The binder covers a group of strands on a bacterial DUF6883 domain-containing protein, together with neighboring loops and helical residues. This surface mixes aromatic and aliphatic patches with acidic and basic side chains. The binder is a nanobody, numbered sequentially along its chain. All structures and binding outcomes described here are computed predictions, not measurements.

Target sequence: MRIRPDATISRDKLVKYLLVSRPWDDKSVFLSRAGYTLANPDDLEHAIRELAASVGASEDARNEYGVFWRVEGELVGPLARLAVELIWMRRQINERFPFVALKPRRVPKKPAKPGDSHVA

Starting nanobody: QVQLVESGGGSVQAGGSLRLSCAASGSLSRFEGVGWFRQAPGKEREGVAALNTYSGKTYYADSVKGRFTVSLDNAKNTVYLQMNSLKPEDTALYYCAASWFFGFVFGDHYEIAYWGQGTQVTVSA

This is the structural model for those sequences.
């Protein structure tokens, strides 16, 4: 399934959550590696929408309020590409499709030394 | 689907300690935020403590800071809440939660992926 073009991205998710540095939240440091800061929240929004339009979404979880959908891919930023998972929710009550979260996607950091691996 | 089951609640005198556990039926590594909420009678459910599973950073509500400690055992898929120096105002139903993002303690509760059924903590004066 593809995320609908009319799916919502709250401005507060960008400027009060993702792009804000907090003692317990490191998303802003991760996003800054690609050039996303509070100075360019529209760039981040556009990158999220472009990624969501370009790949299919997978069902990831359900709760009493709706269904979570995951989009995996790369955000293409001004300074770098970031491997991410985007989480969206199709709400049961009103059929709205809000963007919920962005998280770094796990990638291998580096290979094991040749002598340490017995099978690849 | 992941199920969360809390345990360790009970009754204790003020100044006492309890340790809550939240066992998950599957890996919690997909959830950036895990933690605890509580709801006292007649009050709104509030975030108590949370842990970022990626960074290990923690959050505590001001009312519990210095007294409560949240931790995660990835091998057991279990979240803990150590509660020390308990006060009567800590009396509440305590819920475990798992979320896609760590900021979930400040967000809308419908965005939380999974909730436990809750465990009661009662602190006598």
């Amino acid at each position: 399934m593809r995320i609908r073009p009319d799916a919502t991205i709250s401005r507060d998710k960008l400027v009060k959550y993702l792009l804000v540095s907090r003692p317990w939240d490191d998303k802003s440091v991760f996003l800054s590696r690609a050039g996303y800061t509070l100075a360019n929240p529209d760039d981040l929004e556009h990158a999220i929408r472009e990624l969501a339009a370009s790949v299919g979404a997978s069902e990831d979880a359900r709760n009493e309020y709706g269904v979570f959908w995951r989009v995996e891919g790369e955000l293409v930023g001004p300074l770098a590409r970031l491997a991410v998972e985007l989480i969206w929710m199709r709400r049961q009550i009103n059929e709205r499709f809000p963007f919920v979260a962005l998280k770094p996607r796990r990638v291998p950091k580096k290979p094991a030394k040749p002598g340490d691996s017995h099978v690849a | 689907q992941v199920q969360l089951v809390e345990s360790g609640g009970g009754s204790v005198q003020a100044g006492g300690s309890l340790r809550l556990s939240c066992a998950a039926s599957g890996s919690l590594s997909r959830f950036e935020g895990v933690g605890w909420f509580r709801q006292a009678p007649g009050k709104e459910r509030e975030g108590v403590a949370a842990l970022n599973t990626y960074s290990g950073k923690t959050y505590y509500a001001d009312s519990v800071k210095g007294r409560f400690t949240v931790s995660l055992d990835n091998a057991k898929n279990t979240v803990y809440l150590q509660m020390n120096s308990l006060k009567p105002e800590d009396t509440a139903l305590y819920y475990c939660a798992a979320s896609w993002f760590f900021g979930f303690v400040f967000g809308d509760h419908y965005e939380i992926a999974y909730w436990g059924q809750g465990t009661q903590v009662t602190v006598s004066a």

CDR3 supplies most of the starting interface. Each design is compared with the parent, the best design so far, and every change is in the binder.

The first design is Ser29Tyr/Glu111Thr. Ser29 in CDR1 makes a backbone hydrogen bond to target Arg106, while Glu111 in CDR3 forms a salt bridge with target Lys13 and touches target Val100. The design scores far below the parent, and no reliable binding mode emerges. Losing the salt bridge is a plausible cause, though neither change is isolated.

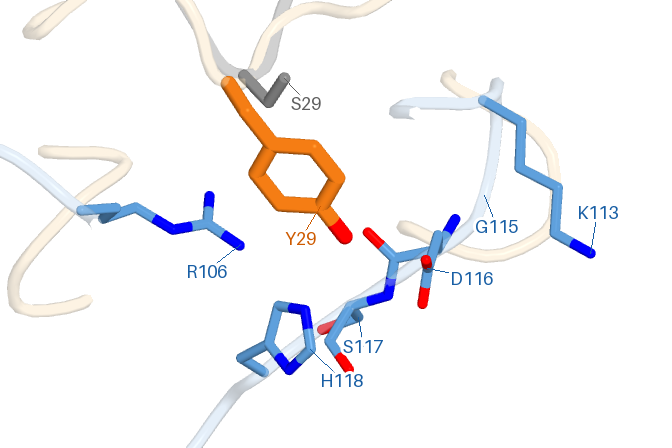
Ser29Tyr near target Arg106 and His118, with the old side chain gray, the new one orange and target residues blue. The close-ups each come from a single predicted structure, whose polar contacts are dashed; only those that persist from model to model count as bonds in the text.

Tyr54Arg replaces a CDR2 residue that has no consistent target contact. The score is essentially unchanged, so the parent stays. The arginine reaches target Pro104, a contact that apparently adds little.

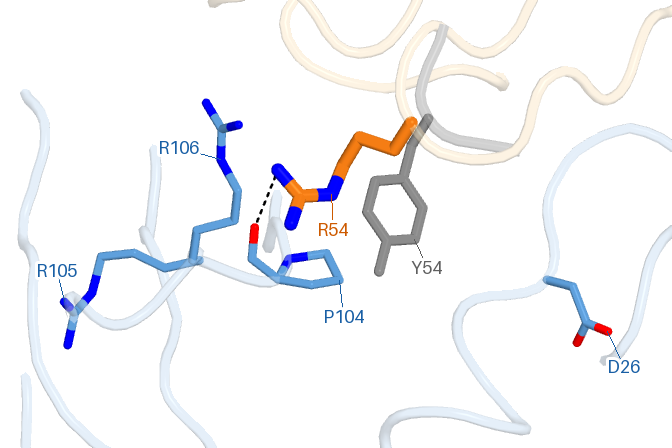
Tyr54Arg near target Asp26 and Pro104.

Trp100Tyr/Tyr110Trp exchanges two CDR3 aromatics. Trp100 lies against target Asp60, Ala61, Phe68 and Ile87. Tyr110 contacts target Tyr65, Met89 and Arg91, with a backbone hydrogen bond to Asn63. The predicted effect is positive, and this becomes the parent. Tyr100 gives up target Ala61 but adds a hydrogen bond to Asp60, while Trp110 keeps the old contacts and reaches target Pro98. The hydroxyl, the broader ring or both may help.

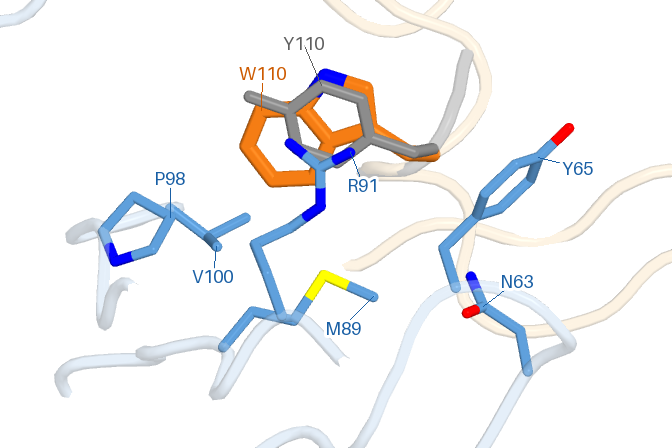
Tyr110Trp among target Tyr65, Met89, Arg91 and Pro98.

Tyr100Ile/Phe102Trp replaces the tyrosine bonded to target Asp60 and a CDR3 ring resting on target Trp24 and Asp25, with a backbone hydrogen bond to the latter. Predicted binding diminishes sharply, and the binder's placement becomes uncertain. Isoleucine lacks both ring and hydroxyl, and tryptophan may crowd its site.

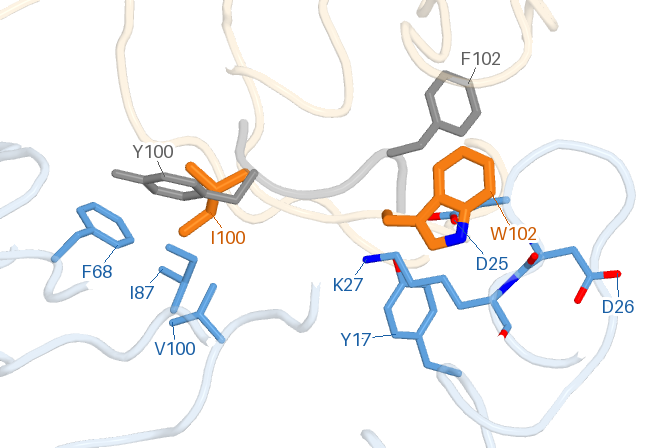
Tyr100Ile/Phe102Trp laid onto the parent's pose, near target Asp25, Phe68 and Ile87.

In Tyr54Ser/Ala113Met, the tyrosine has no lasting contact, and the CDR3 alanine only grazes target Arg62, Asn63 and Phe68. The design is far inferior by the score. Ser54 remains unengaged, Met113 meets target Ala61, and binder Phe106 loses target Trp24. The long methionine may push CDR3 out of position.

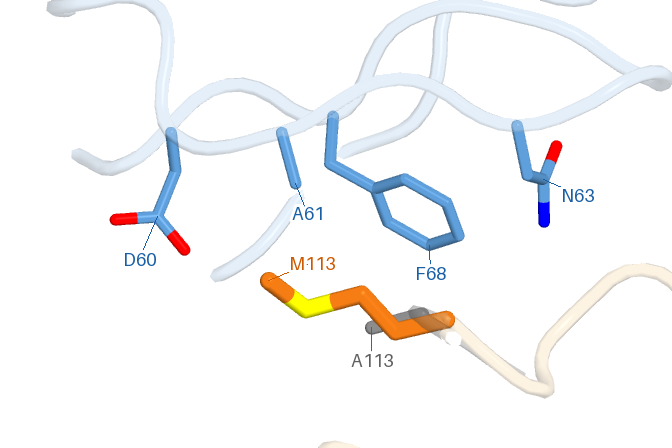
Ala113Met beside target Ala61, Asn63 and Phe68.

Phe102Tyr/Trp110Ile alters the rings facing target Trp24 and target Met89, respectively. It scores below the parent. Tyr102 keeps its packing but loses the backbone bond to target Asp25, and Ile110 no longer reaches target Pro98. Reduced coverage by the smaller isoleucine may contribute.

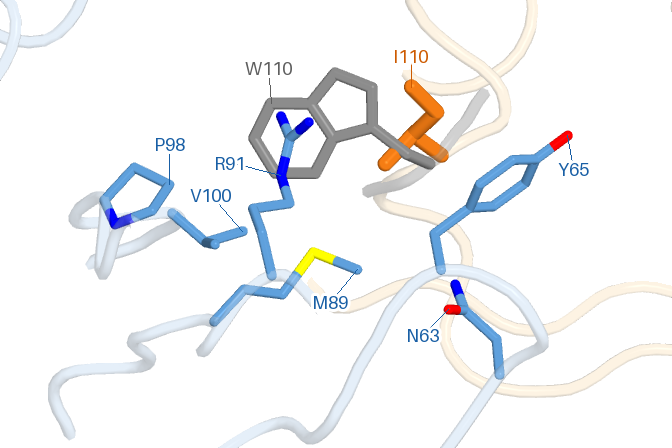
Trp110Ile among target Tyr65, Met89 and Pro98.

Tyr100Trp/Trp110Asp restores the original residue beside target Asp60 and replaces the ring spanning target Tyr65, Met89, Arg91 and Pro98. The predicted effect is strongly negative, with no dependable pose. Since the starting design accommodates Trp100, the likelier problem is a small, charged aspartate on a largely hydrophobic patch.

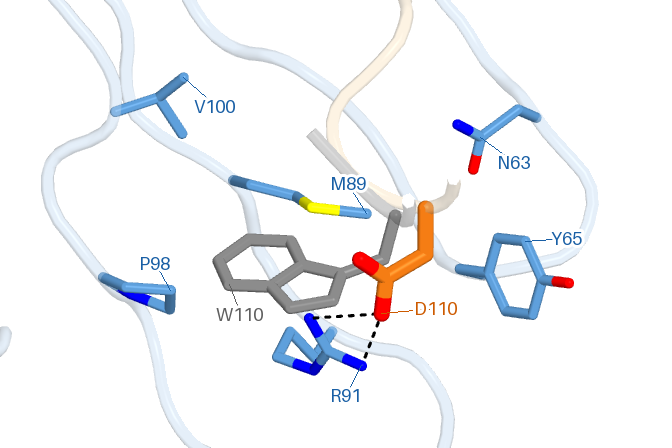
Trp110Asp among target Tyr65, Met89 and Arg91.

Next is Phe101Tyr/Ala113Pro, in CDR3. Phe101 touches target Tyr17, Val100 and Ala101, while Ala113 skims target Arg62, Asn63 and Phe68. The pair is predicted to boost binding and is carried forward. Tyr101 gains a hydrogen bond to target Lys13, and Pro113 settles against target Phe68. Proline may also stiffen the loop, but the two contributions cannot be separated.

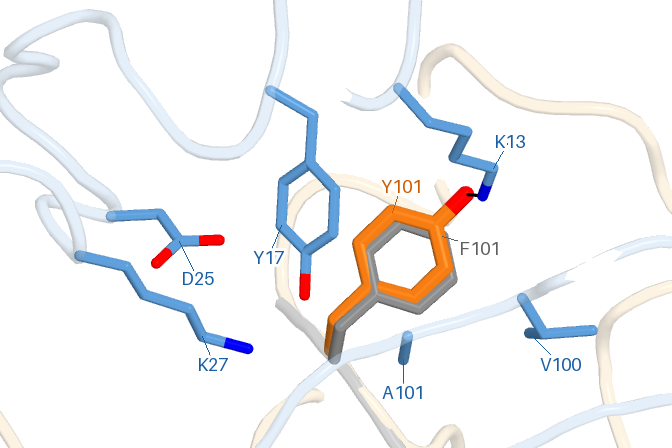
Phe101Tyr near target Lys13, Tyr17 and Ala101.

Phe102His/Ile112Gln changes the ring on target Trp24 and Asp25, plus a CDR3 residue with a backbone hydrogen bond to target Asn63. The design scores far below the parent and cannot be placed reliably. Both replacements are more polar, which may weaken hydrophobic packing at the interface or within the loop.

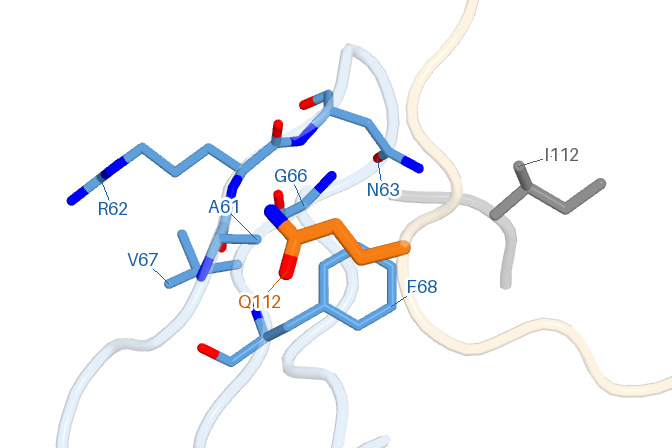
Ile112Gln laid onto the parent's pose, near target Asn63 and Phe68.

Phe31Met changes a CDR1 residue without a regular target partner. It is superior by the score and becomes the parent. Met31 only brushes target Lys103, but binder Arg30 gains a salt bridge to target Glu85, while also approaching the positively charged target Arg70 and Lys103. The benefit is probably indirect, through an adjustment of CDR1.

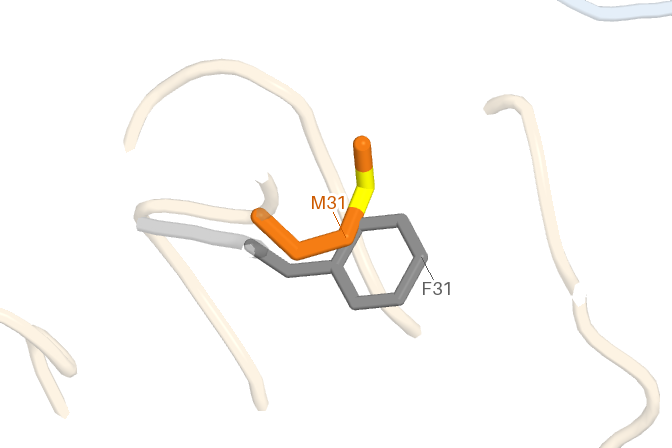
Phe31Met, with no target residue close enough to be drawn.

Lys57Ser shortens a CDR2 side chain lying against target Trp24. The predicted effect is neutral, and the change is not kept. Serine still touches that ring, suggesting that neither length nor charge matters much here.

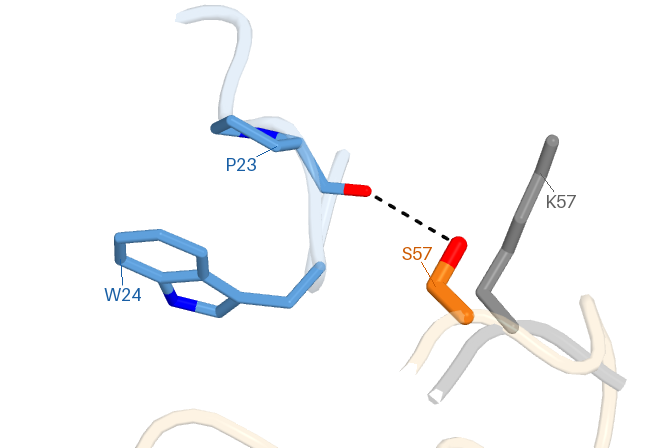
Lys57Ser beside target Pro23 and Trp24.

Tyr101Phe/Ile112Pro alters two hydrogen-bonding residues, the first paired with target Lys13 and the second, through a backbone bond, with target Asn63. The score falls far below the parent's, and the pose is unresolved. Earlier parents accommodate Phe101, so suspicion falls more on Pro112, which has no amide hydrogen and restricts the backbone.

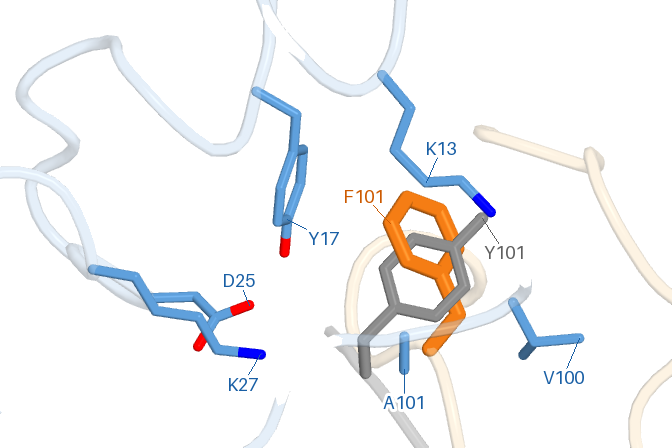
Tyr101Phe near target Lys13 and Tyr17.

Tyr100Leu replaces the ring that contacts target Phe68 and Ile87 and hydrogen-bonds to Asp60. This single change is predicted to diminish binding greatly. Leucine gains a backbone bond to target Lys103 but loses target Ile87 and the Asp60 hydrogen bond. Hydrophobicity alone seems insufficient at a site that accommodates tyrosine and tryptophan.

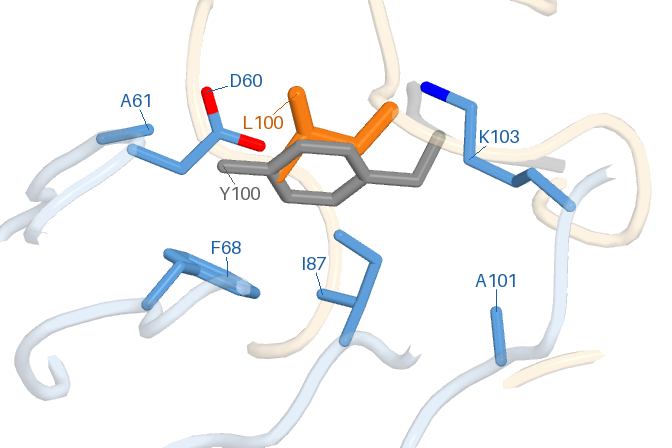
Tyr100Leu among target Asp60, Phe68, Ile87 and Lys103.

In Glu32Tyr/Phe102Lys, the CDR1 glutamate pairs with target Lys27 close to Asp25, and the phenylalanine covers target Trp24 and Asp25. The design is far inferior by the score. Tyr32 touches target Asp25 and Lys27 without a salt bridge, Lys102 moves to target Tyr17, Val100 and Ala101, and binder Arg30 loses its salt bridges. Lost charge pairing and lost aromatic packing could both contribute.

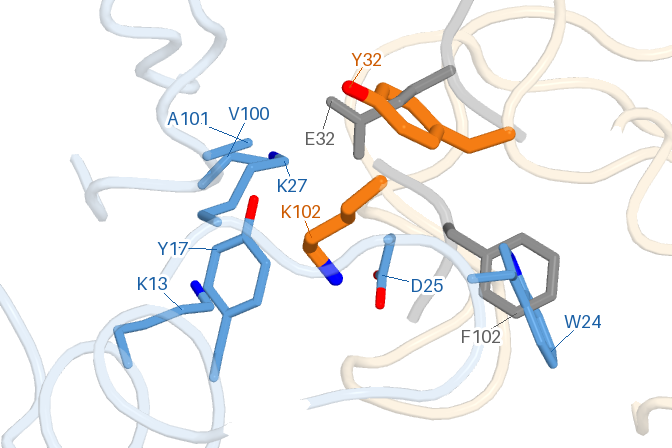
Glu32Tyr/Phe102Lys near target Tyr17, Trp24, Asp25 and Lys27.

Tyr101Thr/Tyr114Phe replaces the CDR3 tyrosines that bond to target Lys13 and touch target Ala61, respectively. The predicted effect is negative. Thr101 loses the hydrogen bond and the pose shifts: Phe114 spreads onto target Arg62, Asn63 and Phe68, while binder Trp110 leaves target Tyr65, Met89 and Arg91 for Lys13. The new contacts apparently do not repay those lost.

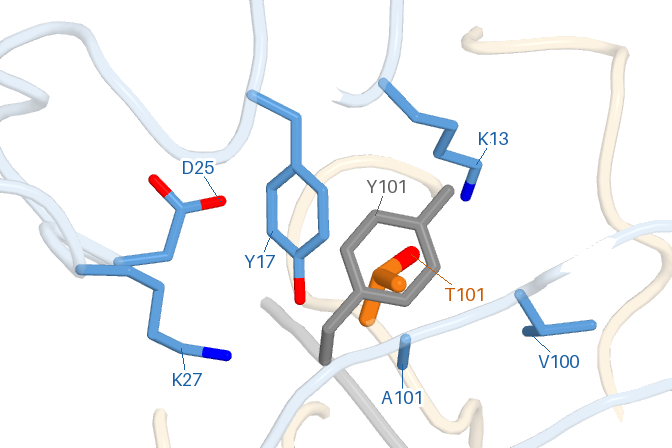
Tyr101Thr near target Lys13, Tyr17 and Ala101.

Tyr59Phe/Phe102Tyr changes a CDR2 ring and a CDR3 ring that both touch target Trp24. The design scores level with the parent, which stays. Tyr102 keeps its packing, while binder Phe59, Lys57 and Asn52 lose contact with target Trp24. Those CDR2 contacts therefore seem dispensable, and the tolerance of Tyr102 points toward Trp110Ile as the liability in the earlier pairing.

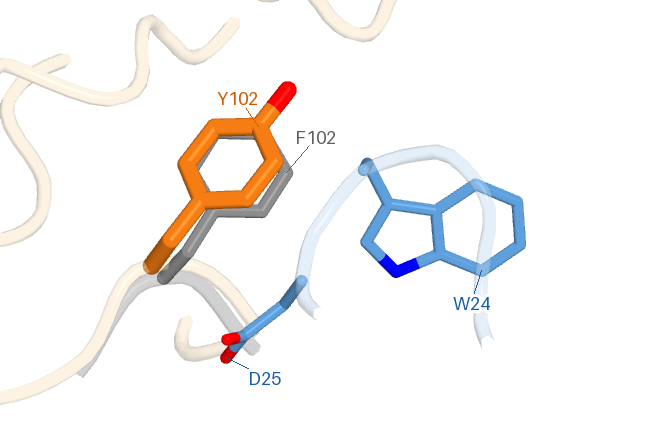
Phe102Tyr beside target Trp24 and Asp25.

The best design overall is Phe31Met/Trp100Tyr/Phe101Tyr/Tyr110Trp/Ala113Pro. It scores far above the start and has a confidently predicted interface.

Final nanobody: QVQLVESGGGSVQAGGSLRLSCAASGSLSRMEGVGWFRQAPGKEREGVAALNTYSGKTYYADSVKGRFTVSLDNAKNTVYLQMNSLKPEDTALYYCAASYYFGFVFGDHWEIPYWGQGTQVTVSA

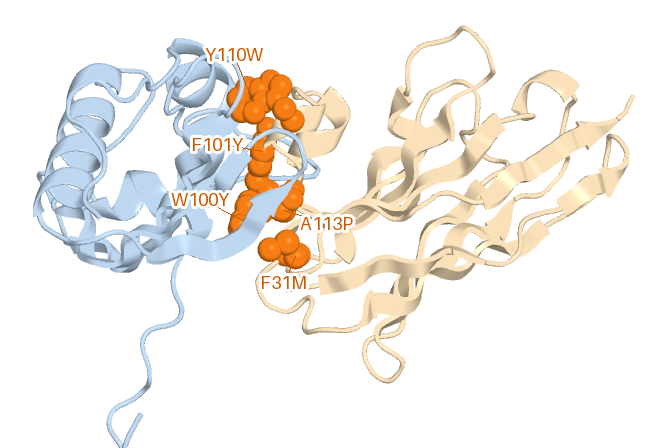
The final complex, with the target pale blue, the binder pale orange and side chains that differ from the start as orange spheres.

Against this target, the predictions favor an aromatic CDR3 supported by polar contacts. Binder positions 100 and 101 suit tyrosines, whose rings pack while hydrogen bonds reach target Asp60 and Lys13. Position 110 suits tryptophan across target Tyr65, Met89, Arg91 and Pro98, and position 102 suits phenylalanine or tyrosine against target Trp24. Methionine is favored at binder position 31, with isoleucine at 112 and a compact proline at 113. The predictions also support keeping the salt bridges from binder Arg30 to target Asp60 and Glu85, binder Glu32 to target Lys27, and binder Glu111 to target Lys13. The CDR2 changes tried offer no gain.

The clearest thing to avoid in the binder is an aliphatic residue at 100. With less certainty, because the changes come in pairs, the predictions also disfavor threonine at 101, histidine, lysine or tryptophan at 102, isoleucine or aspartate at 110, glutamine or proline at 112, and a long side chain at 113.